Our starting design is a nanobody modelled against the ribonuclease VapC from Pleomorphomonas. Everything we say about structures and binding comes from prediction, and none of it has been measured in an experiment.

Here is the target: MFVDASAIIAMIAGETDGERLAGQLQSAPPSERITSVIAVWEAVAGLHRLTKLPLSAIELKVRSFLATASIEVIPLTLDHLSPALDAFDRYGRHRLPESERNKALNLGDCFHYAAARRAGTGILHKDAGLALTDLPPA

And here is the starting nanobody: QVQLVQSGGGLVQAGGSLRLSCAASVRISSIIYSGWYRQAPGKQRELVADIMGKDFPTYADSGKGRFTISRDNAKNTVYLQMNRLKPEDTAVYYCHAIRRGEDPEEAWGQGTQVTVSS

Predicted structure:
Amino acid sequence: MFVDASAIIAMIAGETDGERLAGQLQSAPPSERITSVIAVWEAVAGLHRLTKLPLSAIELKVRSFLATASIEVIPLTLDHLSPALDAFDRYGRHRLPESERNKALNLGDCFHYAAARRAGTGILHKDAGLALTDLPPA
Amino acid sequence: QVQLVQSGGGLVQAGGSLRLSCAASVRISSIIYSGWYRQAPGKQRELVADIMGKDFPTYADSGKGRFTISRDNAKNTVYLQMNRLKPEDTAVYYCHAIRRGEDPEEAWGQGTQVTVSS
């Protein structure tokens, strides 16, 4: 199970979907729970936007959450590049009308798609763009 | 406007316990962040404990293992349970809350005195 920033934010901030996402996370074995440093960065930035708390304070909370939830931060490497480019080609902003580009995968989403594919898993998220991909359920 | 009303302070002997309460004027579910801060005379206000949502508390070293922050959505209230109090815990305690949003609204409680005698 790859854990996306949108799921991390929802669980930490106590958004409406946070309990559902926490239940899905708990259904995955701790050894299979992964994320990336890009997802951590996005979660910190998102929580900063929602609170205006210092970035360093938010980083500590996100890292504490990852430790408590047994989520491993995996490296993104050159082996992810071709699958990430394929994800961008299929789901990138150039494939959507300007009014729908909020549903496109960004750079981080494309690499997270690649990481989930290589791990043979889905992504735990609440992202409209990731929901439109061919990934299996998380 | 978010308004925060505190209660539960006072005088206690060392080794005793107090529970501080902070009632919010808005639904607690709209509060993304709640924190307890303290200020001793001549010192800067310092974080004691905080929580995002209801499940992710963090504690300063000074109160770690002795203090517990929690939320009660039904009572619209944030708590600080303080156990095994020490004279060094003597301060005015303030609750802090941030309402979720792209222009987040913050509020501070009025402060409550905690005095720990030896």
């Amino acid at each position: 199970m790859f854990v996306d920033a949108s799921a991390i934010i929802a669980m930490i901030a106590g958004e409406t979907d946070g309990e559902r996402l926490a239940g899905q996370l708990q259904s995955a074995p701790p050894s299979e729970r992964i994320t990336s440093v890009i997802a951590v960065w996005e979660a910190v930035a998102g929580l900063h936007r929602l609170t205006k708390l210092p970035l360093s304070a938010i980083e500590l909370k996100v890292r504490s959450f990852l430790a408590t939830a047994s989520i491993e931060v995996i490296p993104l490497t050159l082996d992810h590049l071709s699958p990430a480019l394929d994800a961008f080609d299929r789901y990138g902003r150039h494939r959507l009308p300007e009014s729908e580009r909020n549903k496109a995968l960004n750079l981080g989403d494309c690499f997270h798609y690649a990481a989930a594919r290589r791990a043979g898993t889905g992504i735990l998220h609440k992202d409209a763009g990731l929901a439109l991909t061919d990934l299996p359920p998380a | 406007q978010v308004q925060l009303v505190q209660s539960g302070g006072g005088l206690v002997q060392a080794g005793g316990s107090l529970r501080l309460s902070c009632a919010a004027s808005v639904r607690i579910s709209s509060i993304i962040y709640s924190g307890w801060y303290r200020q001793a005379p001549g010192k800067q206000r310092e974080l004691v404990a905080d929580i995002m949502g209801k499940d992710f508390p963090t504690y300063a070293d000074s109160g770690k293992g002795r203090f517990t922050i929690s939320r009660d959505n039904a009572k619209n209230t944030v708590y600080l349970q303080m156990n095994r109090l020490k004279p060094e815990d003597t301060a005015v305690y303030y609750c802090h809350a941030i309402r979720r949003g792209e222009d987040p609204e913050e509020a501070w409680g009025q402060g409550t005195q905690v005095t720990v005698s030896s």

We number each chain sequentially, without an antibody numbering scheme. The binder's CDR1 and CDR3 gather around a helix end and the loop that follows it. There Ile32, Tyr33, Ile98 and Pro104 cover the target's Leu50, Thr51, Lys52 and Leu53, while the binder's Arg100 hydrogen bonds to the backbone of target Ala13. In CDR2, Met52 and Phe56 rest against a largely nonpolar patch that includes target Ile12, Leu47 and Phe65. The target's Lys61 forms a salt bridge with binder Asp50 and a hydrogen bond with binder Thr58.

At each step we make substitutions in the template, meaning the best design so far, and compare the result with it.

## Step 1: Position 31

Ile31Leu, in CDR1, is predicted to bind more tightly. Neither side chain keeps a lasting contact with the target, so the contacts don't explain the gain. Moving the side chain's branch away from the backbone may suit the loop's shape. Leu31 enters the template.

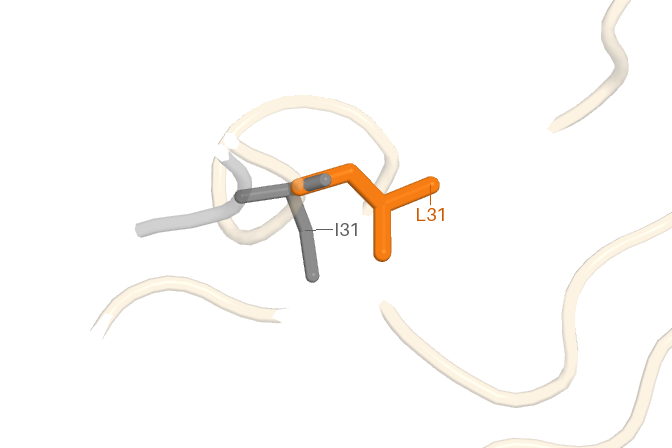
Ile31Leu, with the old side chain gray and the new one orange; target residues would be blue, but none is near enough to draw. The close-ups each come from a single predicted structure, whose polar contacts are dashed; a bond that most other predictions lack is treated as absent in the text.

## Step 2: Positions 98 and 104

Ile98Lys with Pro104Ser, both in CDR3, gives a poorer predicted binder. Ile98 lies against target Thr51 and Leu53; lysine still meets Leu53 and hydrogen bonds to the Thr51 backbone. Pro104 covers target Leu50, Thr51 and Lys52, whereas serine only grazes the last two. The new hydrogen bond apparently fails to repay the lost nonpolar contact, though we cannot divide the cost between the substitutions. The template stays.

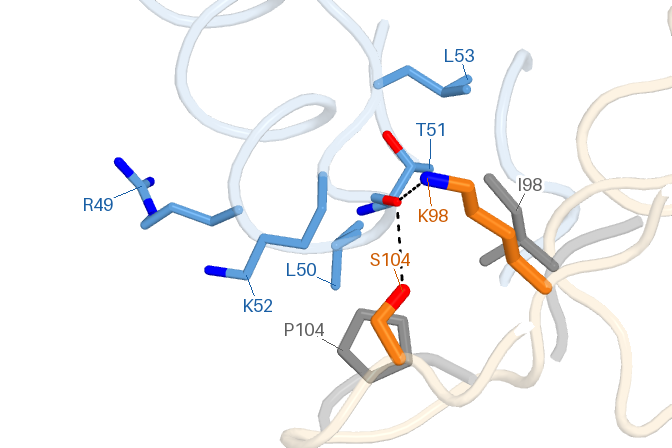
Ile98Lys and Pro104Ser beside target residues Arg49 to Leu53.

## Step 3: Positions 32 and 98

With Ile32Phe and Ile98Asn, predicted affinity is lower. The phenylalanine in CDR1 keeps target Ala13 and Thr51 but loses Leu50. The asparagine bonds to the Thr51 backbone and gives up Leu53. Elsewhere, binder Met52 leaves target Leu47, and the binder's own Leu47 meets target Ala57. Uncovering two target leucines at the edited sites is a plausible cost, and we keep neither substitution.

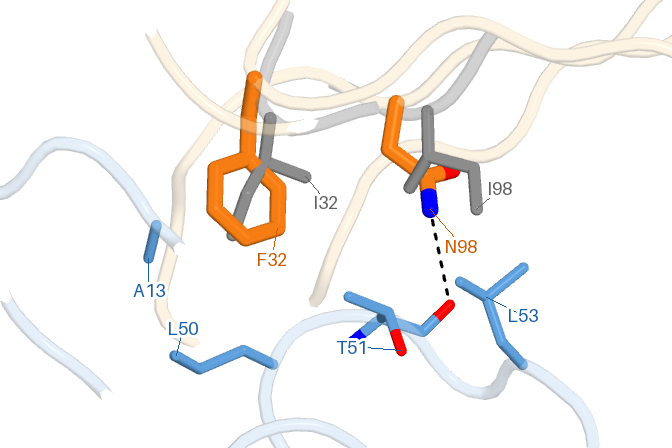
Ile32Phe and Ile98Asn with target Ala13, Leu50, Thr51 and Leu53.

## Step 4: Positions 50 and 98

Asp50Ala with Ile98Tyr is predicted to be severely damaging. The variant cannot be placed reliably on the target, so we have no new contacts to read. Alanine removes the charge that pairs with target Lys61, and tyrosine brings a bulky ring to where isoleucine fits against target Thr51 and Leu53. Either could be responsible, and both are dropped.

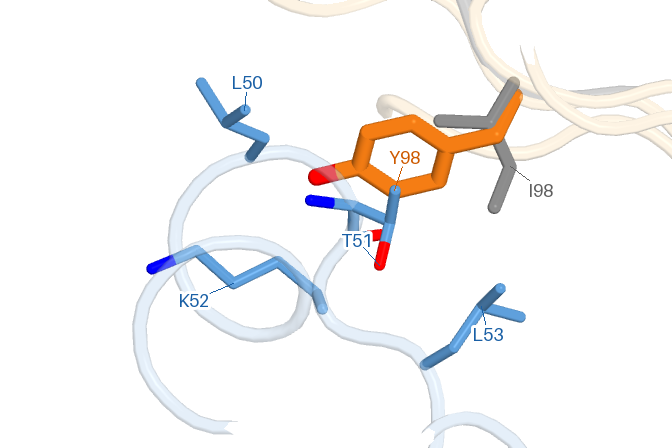
Ile98Tyr, laid onto the earlier design's pose, near target Leu50 to Leu53.

## Step 5: Positions 58 and 100

Thr58Ala together with Arg100Lys is expected to hurt. Alanine has no hydroxyl to bond with target Lys61 and only brushes it. Lysine keeps arginine's charge but loses the hydrogen bond to the target's Ala13 backbone, perhaps because it is shorter and offers fewer donors. Binder Phe56 also loses a backbone hydrogen bond to Lys61, and Met52 its contact with target Leu47. We stay with the template.

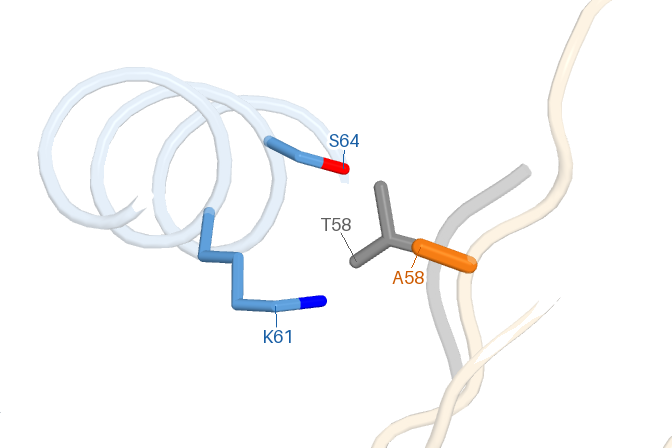
Thr58Ala next to target Lys61 and Ser64.

## Step 6: Positions 53 and 104

Gly53Ile with Pro104Ser is predicted to bind far more weakly. Gly53, in CDR2, just skims target Ile12, Ala13 and Gly14, and isoleucine presses against the last two. Serine trades proline's broad contact for a hydrogen bond to the target's Leu50 backbone. Binder Arg100 gains a bond to the backbone of target Gly14, while Met52 loses target Leu47.

Serine also appears in step 2, where the loss is smaller. That casts suspicion on crowding at position 53, without isolating it. Neither substitution is kept.

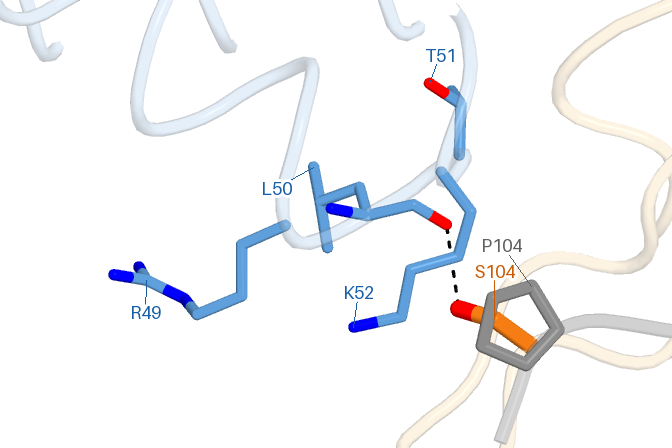
Pro104Ser against target Arg49, Leu50, Thr51 and Lys52.

## Step 7: Positions 32 and 54

Ile32Met plus Lys54Tyr lowers predicted affinity. Like phenylalanine, methionine holds target Ala13 and Thr51 but misses Leu50, which suggests that isoleucine's shape matters here. In the template, CDR2's Lys54 forms a salt bridge with target Glu19; the neutral tyrosine merely grazes target Gly14. Binder Pro104 also slips off target Thr51 and Lys52. The template is unchanged.

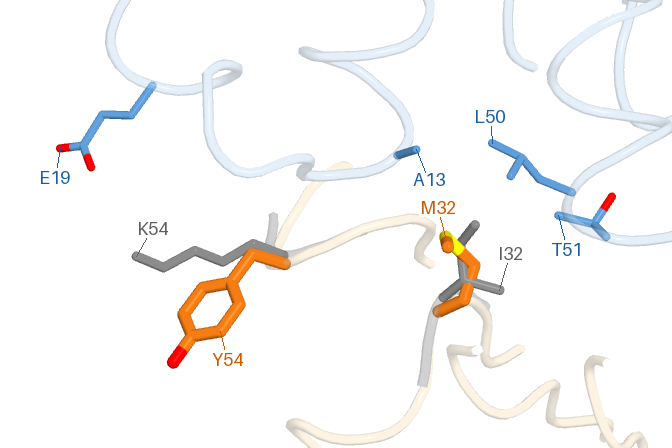
Ile32Met and Lys54Tyr with target Ala13, Glu19, Leu50 and Thr51.

## Step 8: Positions 100 and 104

Arg100Lys with Pro104Leu makes a poorer predicted binder. Lysine again lacks the hydrogen bond to target Ala13, and only brushes Gly14. Leucine covers the same target residues as proline, Leu50 to Lys52, while binder Ile32 loses Ala13. A looser hold around Ala13 may explain the result, though losing proline's rigidity could also matter. We set both aside.

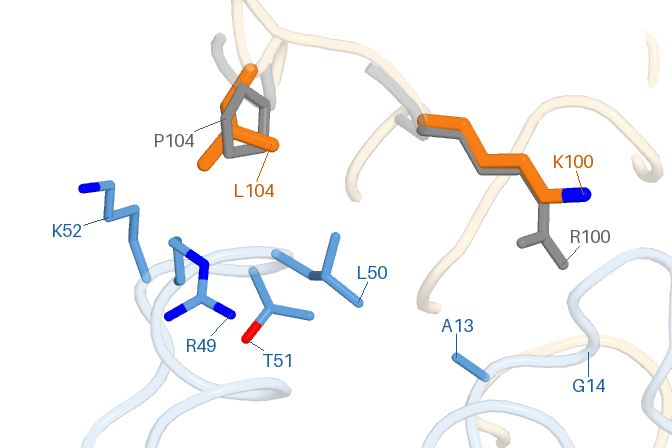
Pro104Leu and Arg100Lys with target Ala13, Gly14 and Arg49 to Lys52.

## Step 9: Positions 52 and 53

Met52Phe with Gly53Met is predicted to bind more weakly. The phenylalanine retains target Ile12 and Lys61, and exchanges Leu47 for Thr51 and Leu53. The new methionine settles against target Ala13. Contact is plentiful, then, but a rigid ring beside an added side chain may be too much bulk for this part of CDR2. Neither goes forward.

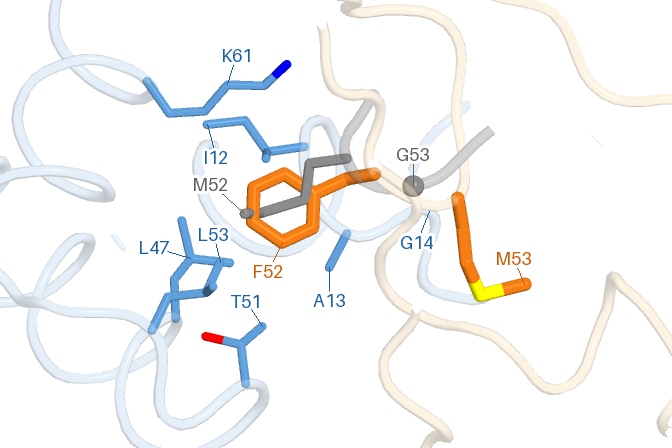
Met52Phe and Gly53Met among target Ile12, Ala13, Gly14, Leu47, Thr51, Leu53 and Lys61.

## Step 10: Positions 32 and 53

With Ile32Val and Gly53Leu, predicted affinity is much lower, and no dependable binding arrangement emerges. Valine shortens a side chain that reaches target Ala13, Leu50 and Thr51. Leucine adds bulk where glycine already lies close to the target. Crowding would fit the other position 53 variants, but we have no contacts to confirm it. The template stands.

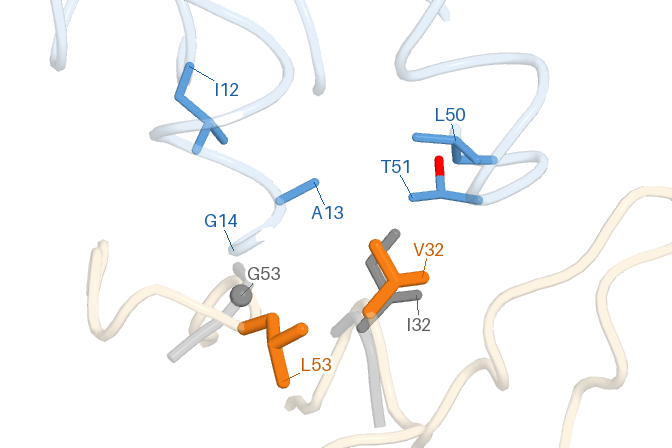
Ile32Val and Gly53Leu near target Ile12, Ala13, Gly14, Leu50 and Thr51.

## Step 11: Positions 29 and 30

Ser29Asp with Ser30Asp is predicted to be advantageous. These CDR1 positions make no persistent target contact before or after. The variant even loses binder Met52's contact with target Leu47 and binder Lys54's salt bridge with target Glu19, so neither seems indispensable. The added negative charge might act at a distance or alter the loop, but the contacts offer no explanation. Both aspartates join the template.

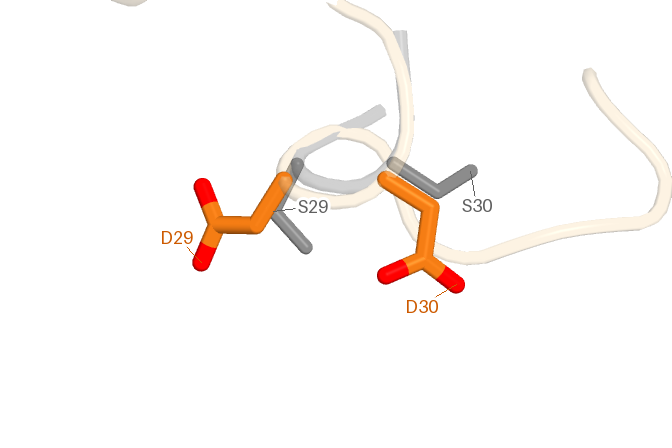
Ser29Asp and Ser30Asp, with no target residue close enough to draw.

## Step 12: Positions 33 and 57

Tyr33Ile with Pro57Ile gives a better predicted binder. Isoleucine at 33 meets target Leu53 just as tyrosine does, so an aliphatic side chain appears sufficient there. Position 57, in CDR2, stays clear of the target either way. Binder Lys54 now lies along target Glu19 and regains its salt bridge, while Phe56 loses target Ser64 and Pro104 loses target Thr51. Removing proline may let CDR2 settle differently, but we cannot credit either substitution alone. We carry both forward.

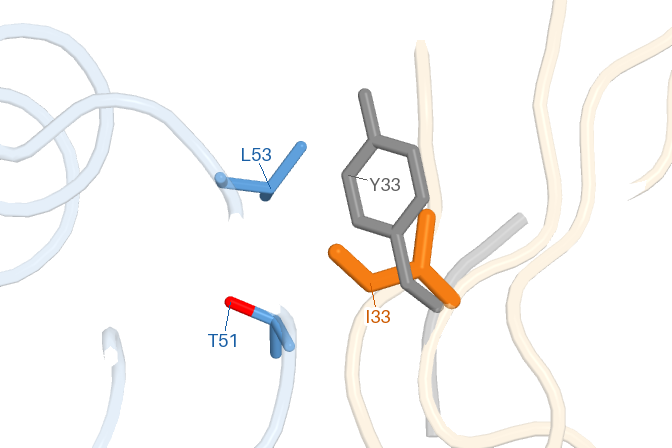
Tyr33Ile beside target Thr51 and Leu53.

## Step 13: Position 50

Asp50Asn is predicted to bind far more weakly. Asparagine is almost the same size as aspartate and still hydrogen bonds to target Lys61, but without a charge it cannot form the salt bridge. Binder Lys54 also loses its close fit against target Glu19. Because this substitution comes alone, it is strong evidence that the predictions depend on a negative charge facing Lys61. Asp50 stays.

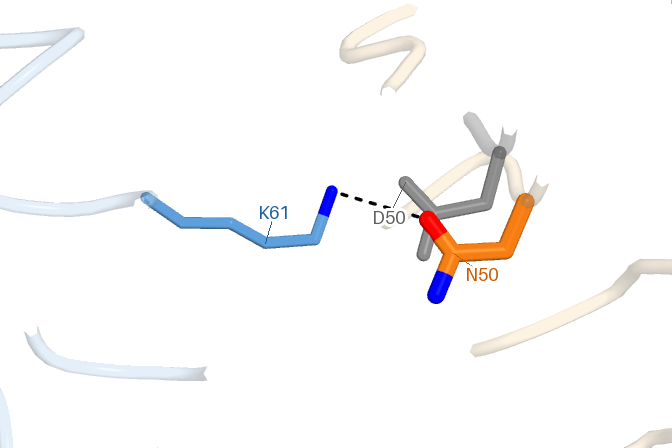
Asp50Asn facing target Lys61.

## Step 14: Positions 50 and 53

Asp50Ala with Gly53Val is expected to hurt greatly. Alanine gives up the salt bridge to target Lys61 and only skims target Leu53. Valine makes the same faint contacts as glycine, with target Ile12 to Gly14.

The whole binder shifts: Met52 moves from target Ile12 and Lys61 to Thr51, Ile32 loses Thr51, and Arg100 gains a bond to the target's Gly14 backbone. Given step 13, the missing charge could be enough to explain the loss, though valine may contribute. Both are discarded.

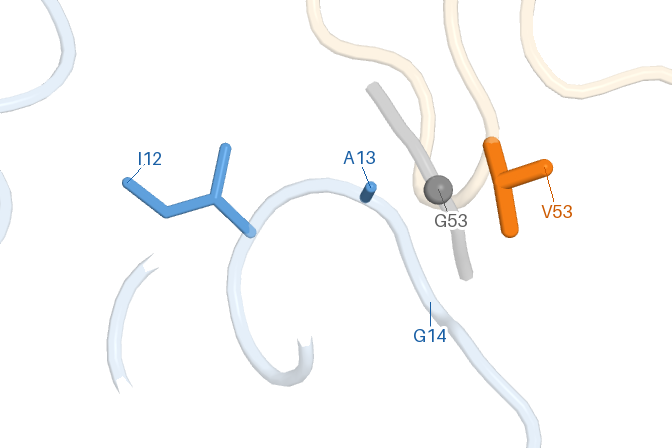
Gly53Val near target Ile12, Ala13 and Gly14.

## Step 15: Positions 54 and 98

Lys54Tyr with Ile98Leu yields lower predicted affinity. Tyrosine lies against target Gly14 and Glu19 and hydrogen bonds to the Gly14 backbone, but it cannot form lysine's salt bridge. Leucine keeps target Thr51 and loses Leu53, so even an isomer fails to reproduce isoleucine's fit. Either loss may matter, and we keep the template.

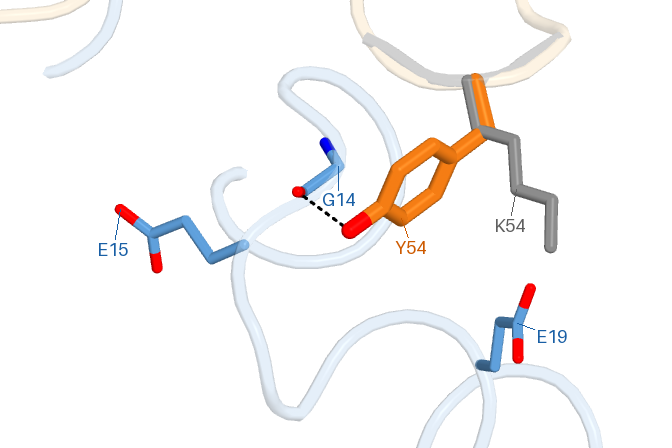
Lys54Tyr with target Gly14, Glu15 and Glu19.

## What this target wants

The best design overall comes from step 12 and carries Ser29Asp, Ser30Asp, Ile31Leu, Tyr33Ile and Pro57Ile. It is predicted to bind far more tightly than the start, with a confidently modelled interface.

Here is its sequence: QVQLVQSGGGLVQAGGSLRLSCAASVRIDDLIISGWYRQAPGKQRELVADIMGKDFITYADSGKGRFTISRDNAKNTVYLQMNRLKPEDTAVYYCHAIRRGEDPEEAWGQGTQVTVSS

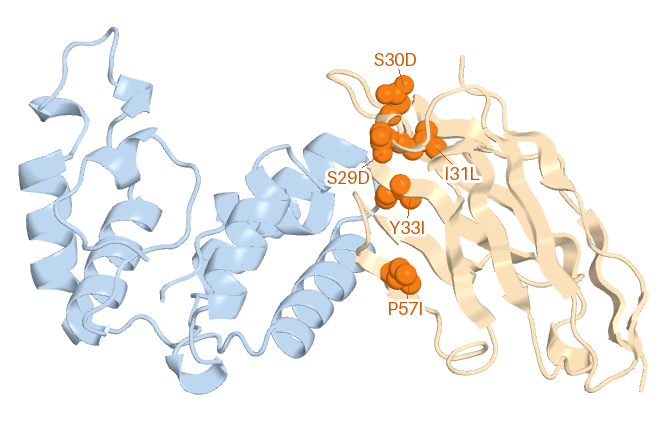
The final complex, with the target pale blue, the binder pale orange and side chains that differ from the start as orange spheres.

The predictions most clearly favor a negative charge at binder position 50, paired with target Lys61 and accompanied by a hydrogen bond from Thr58. Nearby, they favor the binder's nonpolar Met52 and Phe56 over target Ile12. Across the target's Leu50 to Leu53, they favor compact nonpolar side chains: isoleucines at 32, 33 and 98, and proline at 104. Around this core, binder Arg100 bonds to the target's Ala13 backbone, and Lys54 and Asp103 form salt bridges with target Glu19 and Lys52 respectively.

The predictions argue against neutralizing Asp50, adding a side chain at the binder's Gly53, or trading nonpolar contact at 98 and 104 for backbone hydrogen bonds. Only the first of these is tested alone. Finally, four of the five retained substitutions make no steady contact with the target, so the predictions favor preserving the central contacts while varying the loop positions beside them.